Mutating a nanobody against a Priestia helix-turn-helix regulator

The target was a helix-turn-helix transcriptional regulator from Priestia, possibly one domain of the full protein.

Target sequence: MMNKTKKLYSYKRNEKLIQARKGRELTQKQTAAIFGTSRQYICQIERGERRPGPEFAEKLAKFFAMSVQDLR

Starting nanobody (numbered sequentially, as is the target): EVQLVESGGGLVQPGGSLRLSCAASGVTLDFFLGGWFRQAPGKGREFVATHIRISGSGRTNYADSVKGRFTISRDNAGNSVYLQMNSLRAEDTAVYYCLFDARSKSSSRGRYLYWGQGTQVTVSS

A model of the two together, with the target as the first chain:
């Protein structure tokens, strides 16, 4: 049961990104606004449900001092 | 030492204009993020505008409430960001804070998000 019905929990959270955002004391909403995207999209990226496209990944990587590999 | 100096706030009538300036010193500009947030009495801090520049690519973003009325810009030669505010309304009354994401010239460490002390904008008849 749990193993088969827990697809939503199989996504790997991006803990590096989450801690980088929190370290700058930014909410998901503030981060989304800064980059001109939705809070939902930031949330999905952080939960590993979505990967940012190449251009957005570069912006996030530069801002948060992460590698693009950490985001894709 | 990094210092952010805001200026240009004041009292203005509805429909009027103000231009805010924020000058940063003690930073390097290999990557630039400058922006503005505001805080009205009794409210949380609200995003206003950002200017982001990465390797020859620039982008501005605005809160929906200010689009078409406010324009963020930067000094091409310096460490300054500006906010031109036109068609001001009472709801724009707030303390405006500039922010920079930058490296300190005096530190070998990474990047930090720096905030100014704020400048008051009051829109009232």
């Amino acid at each position: 049961m749990m193993n088969k019905t827990k697809k939503l929990y199989s996504y790997k959270r991006n803990e590096k990104l989450i801690q980088a955002r929190k370290g700058r004391e930014l909410t998901q909403k503030q981060t989304a606004a800064i980059f001109g995207t939705s809070r939902q999209y930031i949330c999905q990226i952080e939960r590993g449900e979505r990967r940012p496209g190449p251009e957005f990944a570069e912006k996030l990587a530069k801002f948060f001092a992460m590698s693009v590999q950490d985001l894709r | 030492e990094v210092q952010l100096v805001e200026s240009g706030g004041g009292l203005v009538q509805p429909g009027g204009s103000l231009r805010l300036s924020c000058a940063a010193s003690g930073v390097t500009l290999d990557f630039f993020l400058g922006g503005w947030f505001r805080q009205a009495p009794g409210k949380g801090r609200e995003f206003v505008a950002t200017h982001i520049r990465i390797s020859g690519s620039g982008r501005t973003n605005y809160a929906d409430s200010v689009k078409g009325r406010f324009t963020i810009s930067r000094d091409n030669a310096g460490n300054s960001v500006y906010l031109q505010m036109n068609s001001l309304r009472a709801e724009d009354t707030a303390v405006y804070y500039c922010l920079f994401d930058a490296r300190s010239k005096s530190s070998s460490r990474g990047r930090y998000l720096y905030w100014g002390q704020g400048t008051q904008v009051t829109v009232s008849s």

Every structure and binding effect described here was computed, and none was measured.

Step 1. The CDR1 mutation L33Y scored below the starting design, which remained the template, the best design so far and the basis for the next mutation. The binder's L33 had packed against F63 in a target helix. With tyrosine there, the model could not place the nanobody with confidence. A rigid ring with a polar tip may fit poorly where a compact, nonpolar leucine met the phenylalanine.

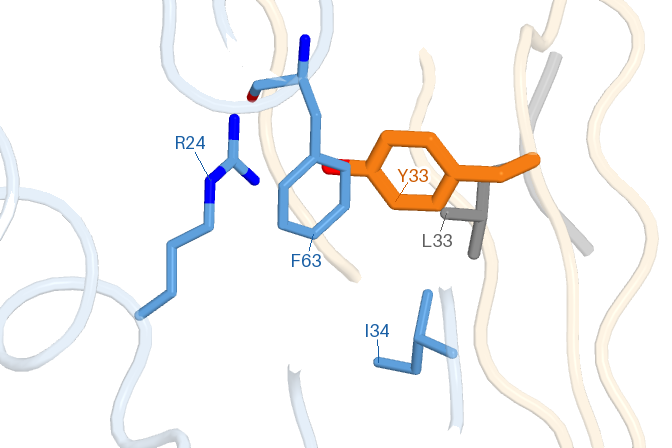
L33Y laid onto the earlier pose near target R24, I34 and F63, with the old side chain gray, the new one orange and target residues blue. Only one of the repeated predictions is pictured each time, with dashes for its possible hydrogen bonds; only those that persist from model to model count as bonds in the text.

Step 2. T50P, in CDR2, was predicted to be harmful. The binder's T50 had both packed on target I34 and hydrogen-bonded to its backbone, and the variant gave no reliable complex. Proline has no hydroxyl or backbone NH to donate a hydrogen bond, and it restricts the chain, so either lost bonding or distortion could have been responsible.

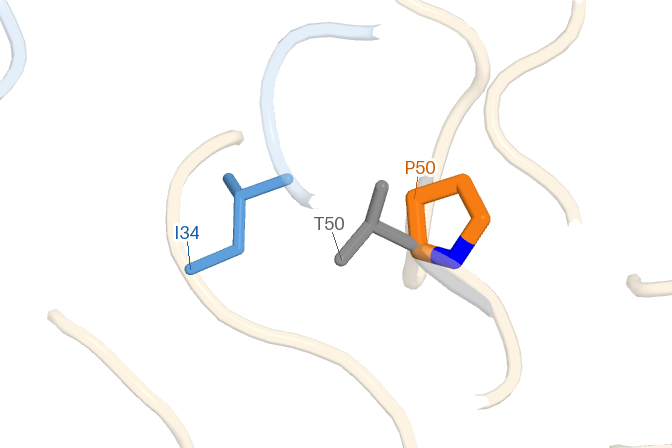
T50P laid onto the earlier pose beside target I34.

Step 3. With F31D in CDR1 and I54Y in CDR2, the modelled interface improved, and this pair entered the template. The binder's F31 had made no consistent contact, whereas D31 packed on target K62 and formed a salt bridge with it. Y54 kept the isoleucine's contact with target K59 and also reached K62. The backbone of framework R45 gained a hydrogen bond to target Q30. Lysine offers a charged tip for an acid and a hydrocarbon stem for a ring, so both mutations made chemical sense, but their contributions were not separated.

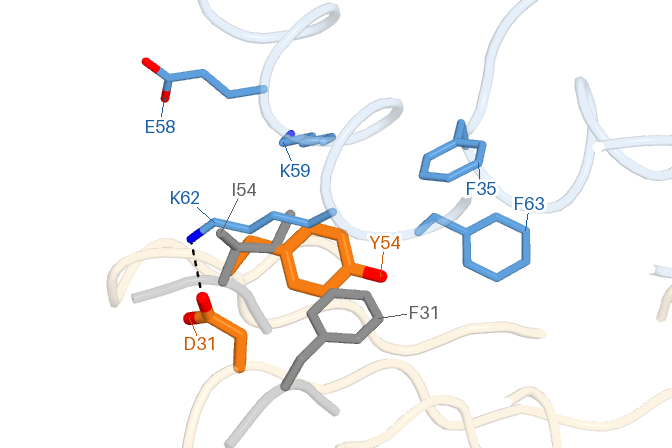
F31D and I54Y with target F35, E58, K59, K62 and F63.

Step 4. I52V made the nanobody less likely to bind, by the model, and was dropped. I52 in CDR2 had rested against target F35, and the valine variant had no dependable pose. Valine keeps the branched, hydrophobic character but is one carbon shorter, which suggested that this contact needed the full reach of isoleucine.

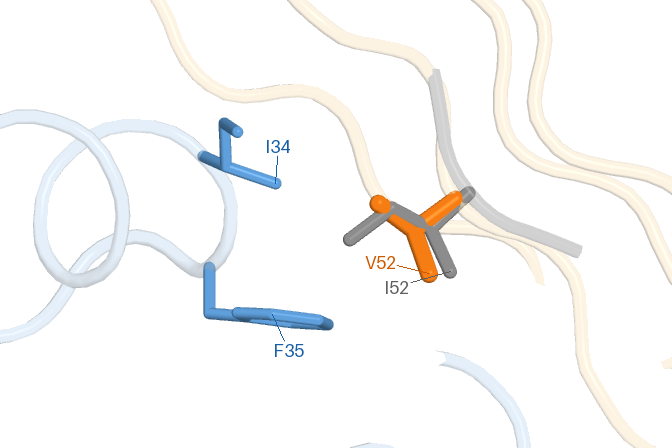
I52V beside target I34 and F35.

Step 5. Under L113V, in CDR3, the modelled interface deteriorated. In the template, the binder's L113 lay against target R24 and F63; after the mutation, the docking became uncertain. Valine is shorter and branches closer to the backbone, so it may have been unable to span the space between those two helical residues.

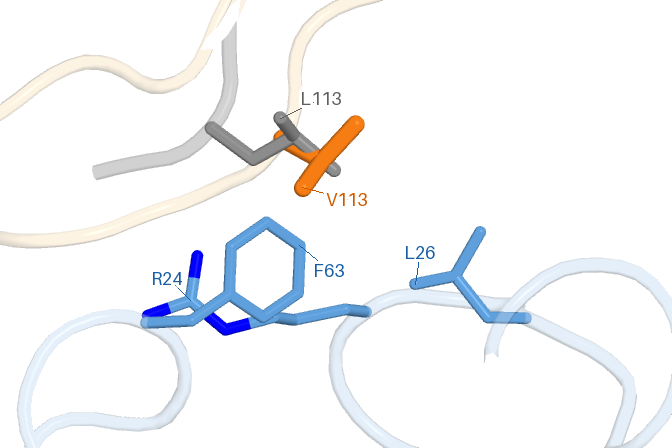
L113V with target R24, L26 and F63.

Step 6. The CDR2 pair T50I and I52W scored below the template. The original residues had held neighboring target positions, T50 through packing and a backbone hydrogen bond at I34, and I52 through packing on F35. No convincing arrangement emerged for the double mutant. Isoleucine removed a hydroxyl and tryptophan added much bulk, and this step alone could not tell which mattered.

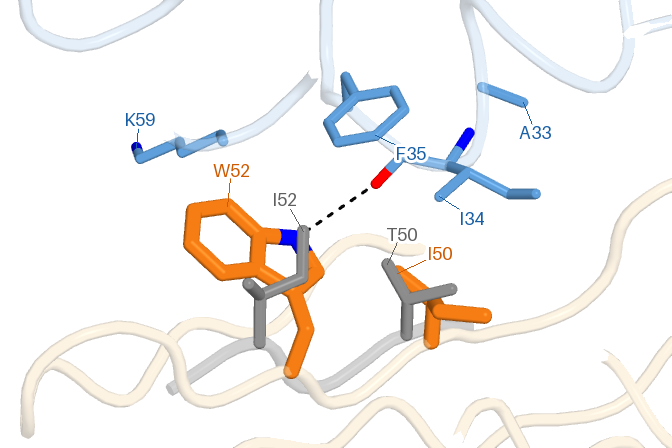
T50I and I52W near target A33, I34, F35 and K59.

Step 7. On its own, I52W was predicted to be harmful. The binder's snug contact with target F35 gave way to a complex that the model could not settle. Tryptophan was therefore enough to cause a decline without T50I. Since the smaller valine had also fared poorly, position 52 appeared to need a particular size and shape as well as hydrophobicity.

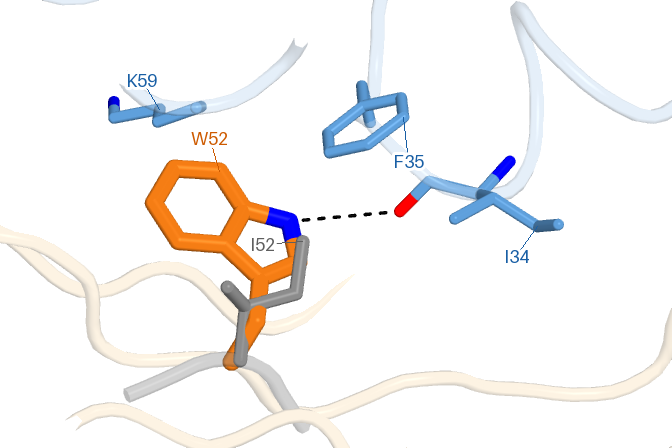
I52W near target I34, F35 and K59.

Step 8. The CDR3 charge reversal D101R left the design less likely to bind, by the model. The binder's D101 had formed a salt bridge with target R24 and packed on F63. The arginine variant could not be positioned reliably. A long, positive side chain facing another arginine could have brought both repulsion and crowding.

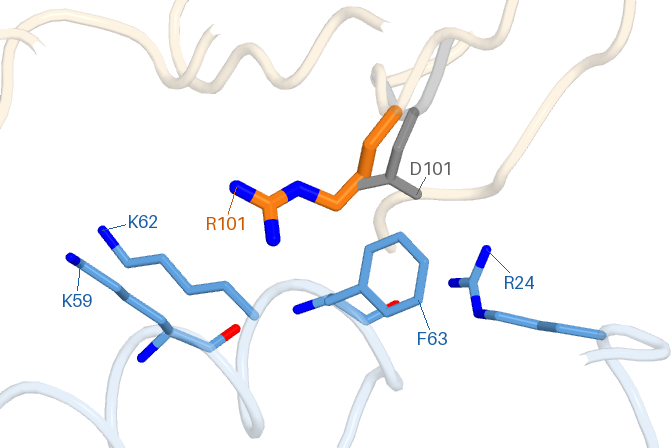
D101R laid onto the earlier pose near target R24, K59, K62 and F63.

Step 9. When R59N in CDR2 was combined with D101G in CDR3, the modelled interface deteriorated. The binder's R59 had sat close to the like charge of target K59, which N59 only grazed. G101, lacking a side chain, kept neither the salt bridge with target R24 nor the packing on F63. Elsewhere, binder L99 came against F63, and binder R111 approached the positive target K62. The losses at 101 and the new repulsion may have outweighed any relief at 59, though neither mutation was tested alone.

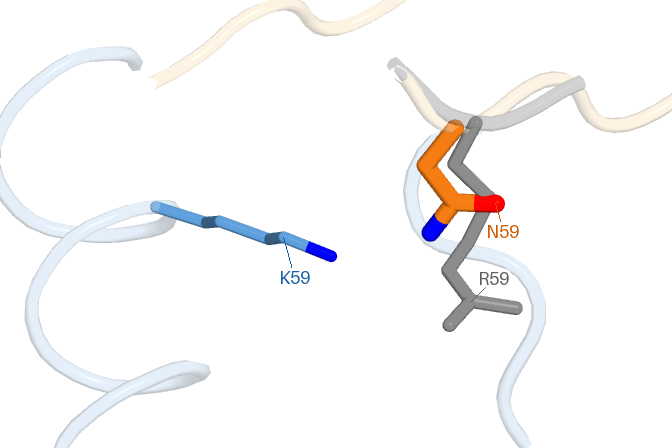
R59N beside target K59.

Step 10. D31N in CDR1 together with L113E in CDR3 scored far below the template, with no trustworthy pose. The binder's D31 had been paired with target K62, and L113 had packed on R24 and F63. Asparagine removed the charge needed for the salt bridge, while glutamate, although complementary to arginine, put a charge where leucine had met an aromatic ring. Either or both could have caused the fall.

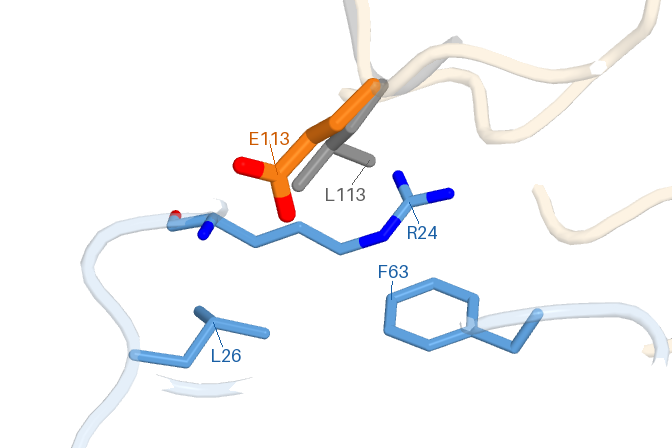
L113E laid onto the earlier pose near target R24, L26 and F63.

Step 11. D101W was predicted to be very harmful. In the template, the binder's small aspartate had engaged both R24 and F63 of the target, and with tryptophan the model found no clear way to dock. An aromatic ring can in principle pack on either residue, but this site probably lacked room for one so large.

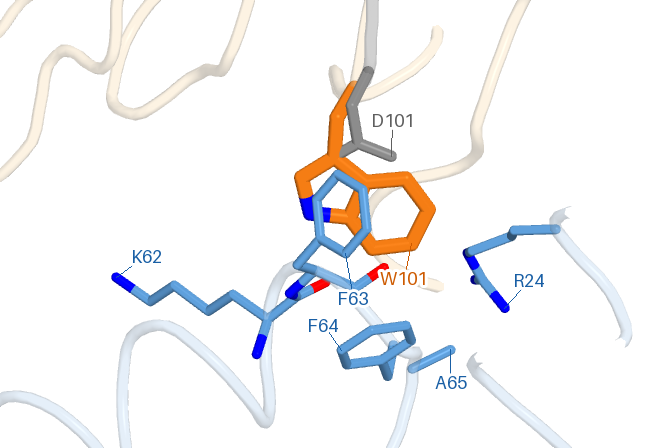
D101W with target R24, K62, F63, F64 and A65.

Step 12. Y112Q, in CDR3, made the nanobody more likely to bind, by the model, and was carried forward. The binder's Y112 had only brushed target R24, and Q112 did the same, so the contacts did not explain the gain. An indirect effect on the shape of the loop was one possibility.

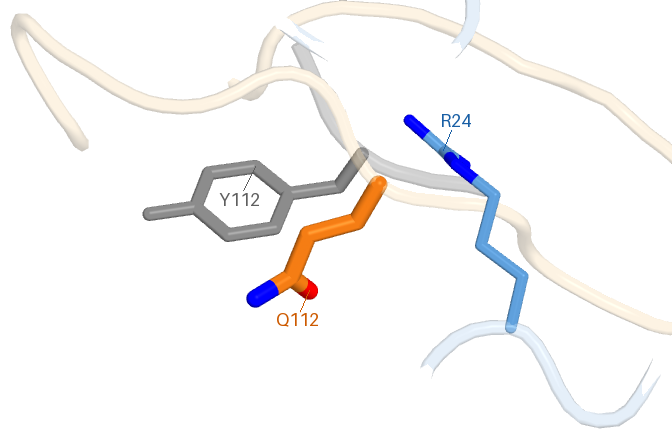
Y112Q beside target R24.

Step 13. Combining T50I in CDR2 with L113F in CDR3 made the modelled interface deteriorate sharply. In the updated template, binder L113 touched target L26 as well as R24 and F63, and T50 still packed and hydrogen-bonded at I34. The variant's placement was unreliable. Both replacements were hydrophobic, but isoleucine lacked the hydroxyl and phenylalanine may have been too broad for the leucine's niche. Their effects could not be told apart.

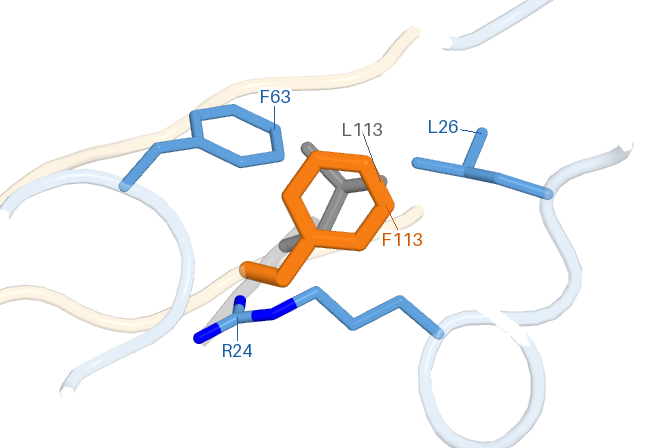
L113F with target R24, L26 and F63.

Step 14. The CDR2 mutation Y54E scored below the template. The binder's Y54 had by then been lying across target K59, K62 and F63, whereas E54 made only a salt bridge with K59. Binder F32 took up packing on all three, but D31 lost both its packing and its salt bridge with K62. The new charge pair apparently did not repay the loss of the tyrosine's broad contact and the rearrangement around it.

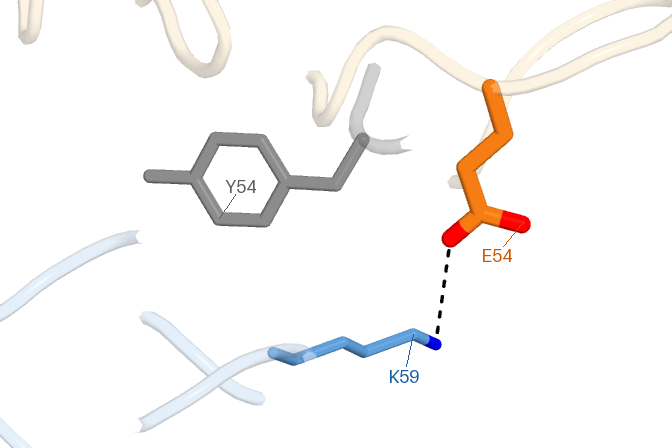
Y54E beside target K59, with the old binder laid onto the new pose.

Step 15. With R59K in CDR2 and L113R in CDR3, the design was much less likely to bind, by the model, and its pose was unresolved. In this template, binder R59 formed a salt bridge with target E55 while staying near K59, and L113 packed on R24, L26 and F63. Lysine preserved the charge at 59, whereas arginine at 113 put a positive group into a largely nonpolar site next to target R24. That made L113R the likelier cause on chemical grounds, although it was not isolated.

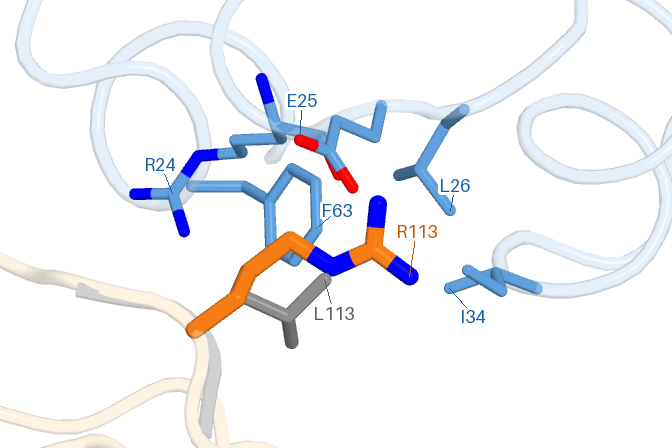
L113R laid onto the earlier pose near target R24, E25, L26, I34 and F63.

Step 16. D101N, in CDR3, was predicted to be helpful and joined the template. The binder's N101 gave up the aspartate's salt bridge with target R24, kept the packing on F63 and added a hydrogen bond to the F63 backbone. Asparagine is nearly the same size as aspartate, but its amide can donate a hydrogen bond. Set beside the arginine, tryptophan and glycine variants, this suggested that a small polar side chain mattered more here than a negative charge.

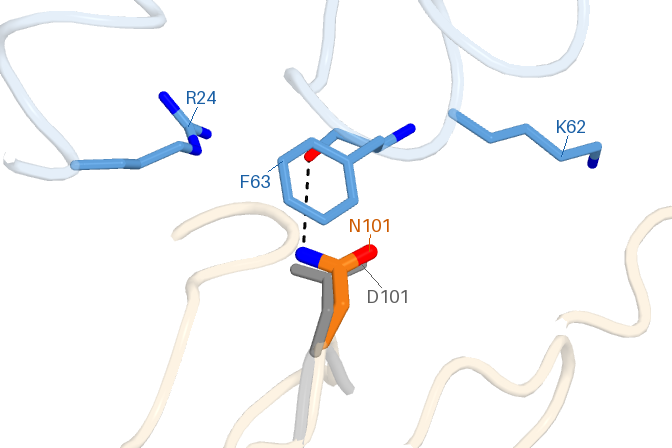
D101N with target R24, K62 and F63.

Step 17. D31E, in CDR1, was predicted to be harmless but no real help, so the template kept D31. The binder's E31 packed on target K62 and formed a salt bridge with it, just as the aspartate had, and binder R111 also came against K62. The flexible lysine presumably accommodated an acid of either length.

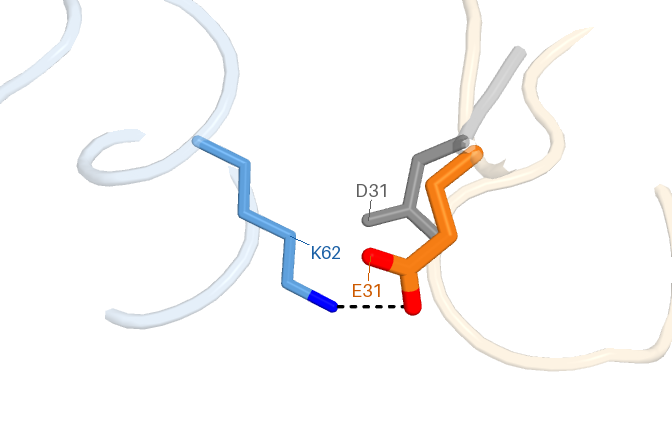
D31E beside target K62.

The best design was the template from step 16, carrying F31D, I54Y, D101N and Y112Q. It scored far above the starting nanobody, and its interface was predicted with confidence.

Final sequence: EVQLVESGGGLVQPGGSLRLSCAASGVTLDDFLGGWFRQAPGKGREFVATHIRYSGSGRTNYADSVKGRFTISRDNAGNSVYLQMNSLRAEDTAVYYCLFNARSKSSSRGRQLYWGQGTQVTVSS

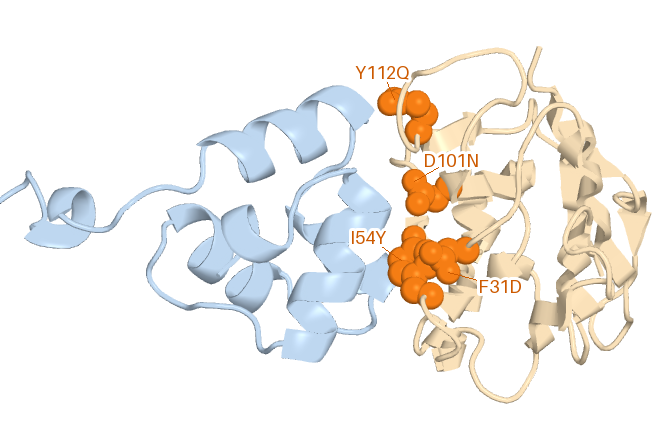
The whole final complex, with the target pale blue, the binder pale orange and side chains that differ from the start as orange spheres.

What the predictions favored against this target was closely fitting hydrophobic packing around F35 and F63, supported by polar groups that reached the target's backbone. Binder L33 and L113 met F63, with L113 also touching L26, and I52 met F35. These positions did best with their original medium-sized aliphatic side chains. At target I34, binder T50 combined packing with a backbone hydrogen bond, and no variant that replaced it did as well. The framework contributed too, although it was never mutated: F37 and F47 covered the target's Q30, A33 and I34, N61 bonded to the I34 backbone and packed on G36, and the R45 backbone bonded to Q30.

Along the target helix bearing K59, K62 and F63, the model favored an acid of either length at binder position 31, a tyrosine at 54 to lie across all three residues, and a small amide at 101 to bond to the F63 backbone. It also preferred glutamine to tyrosine at 112, for reasons the contacts left open.

The predictions argued against shrinking or enlarging binder position 52, shortening 113, and placing tyrosine at 33, proline at 50, or arginine or tryptophan at 101. Charged or aromatic residues at 113 also looked unfavorable, though they were seen only alongside other mutations. Salt bridges were a poor guide by themselves: the modelled interface deteriorated when one replaced the tyrosine's packing at 54, and improved when one gave way to a backbone hydrogen bond at 101.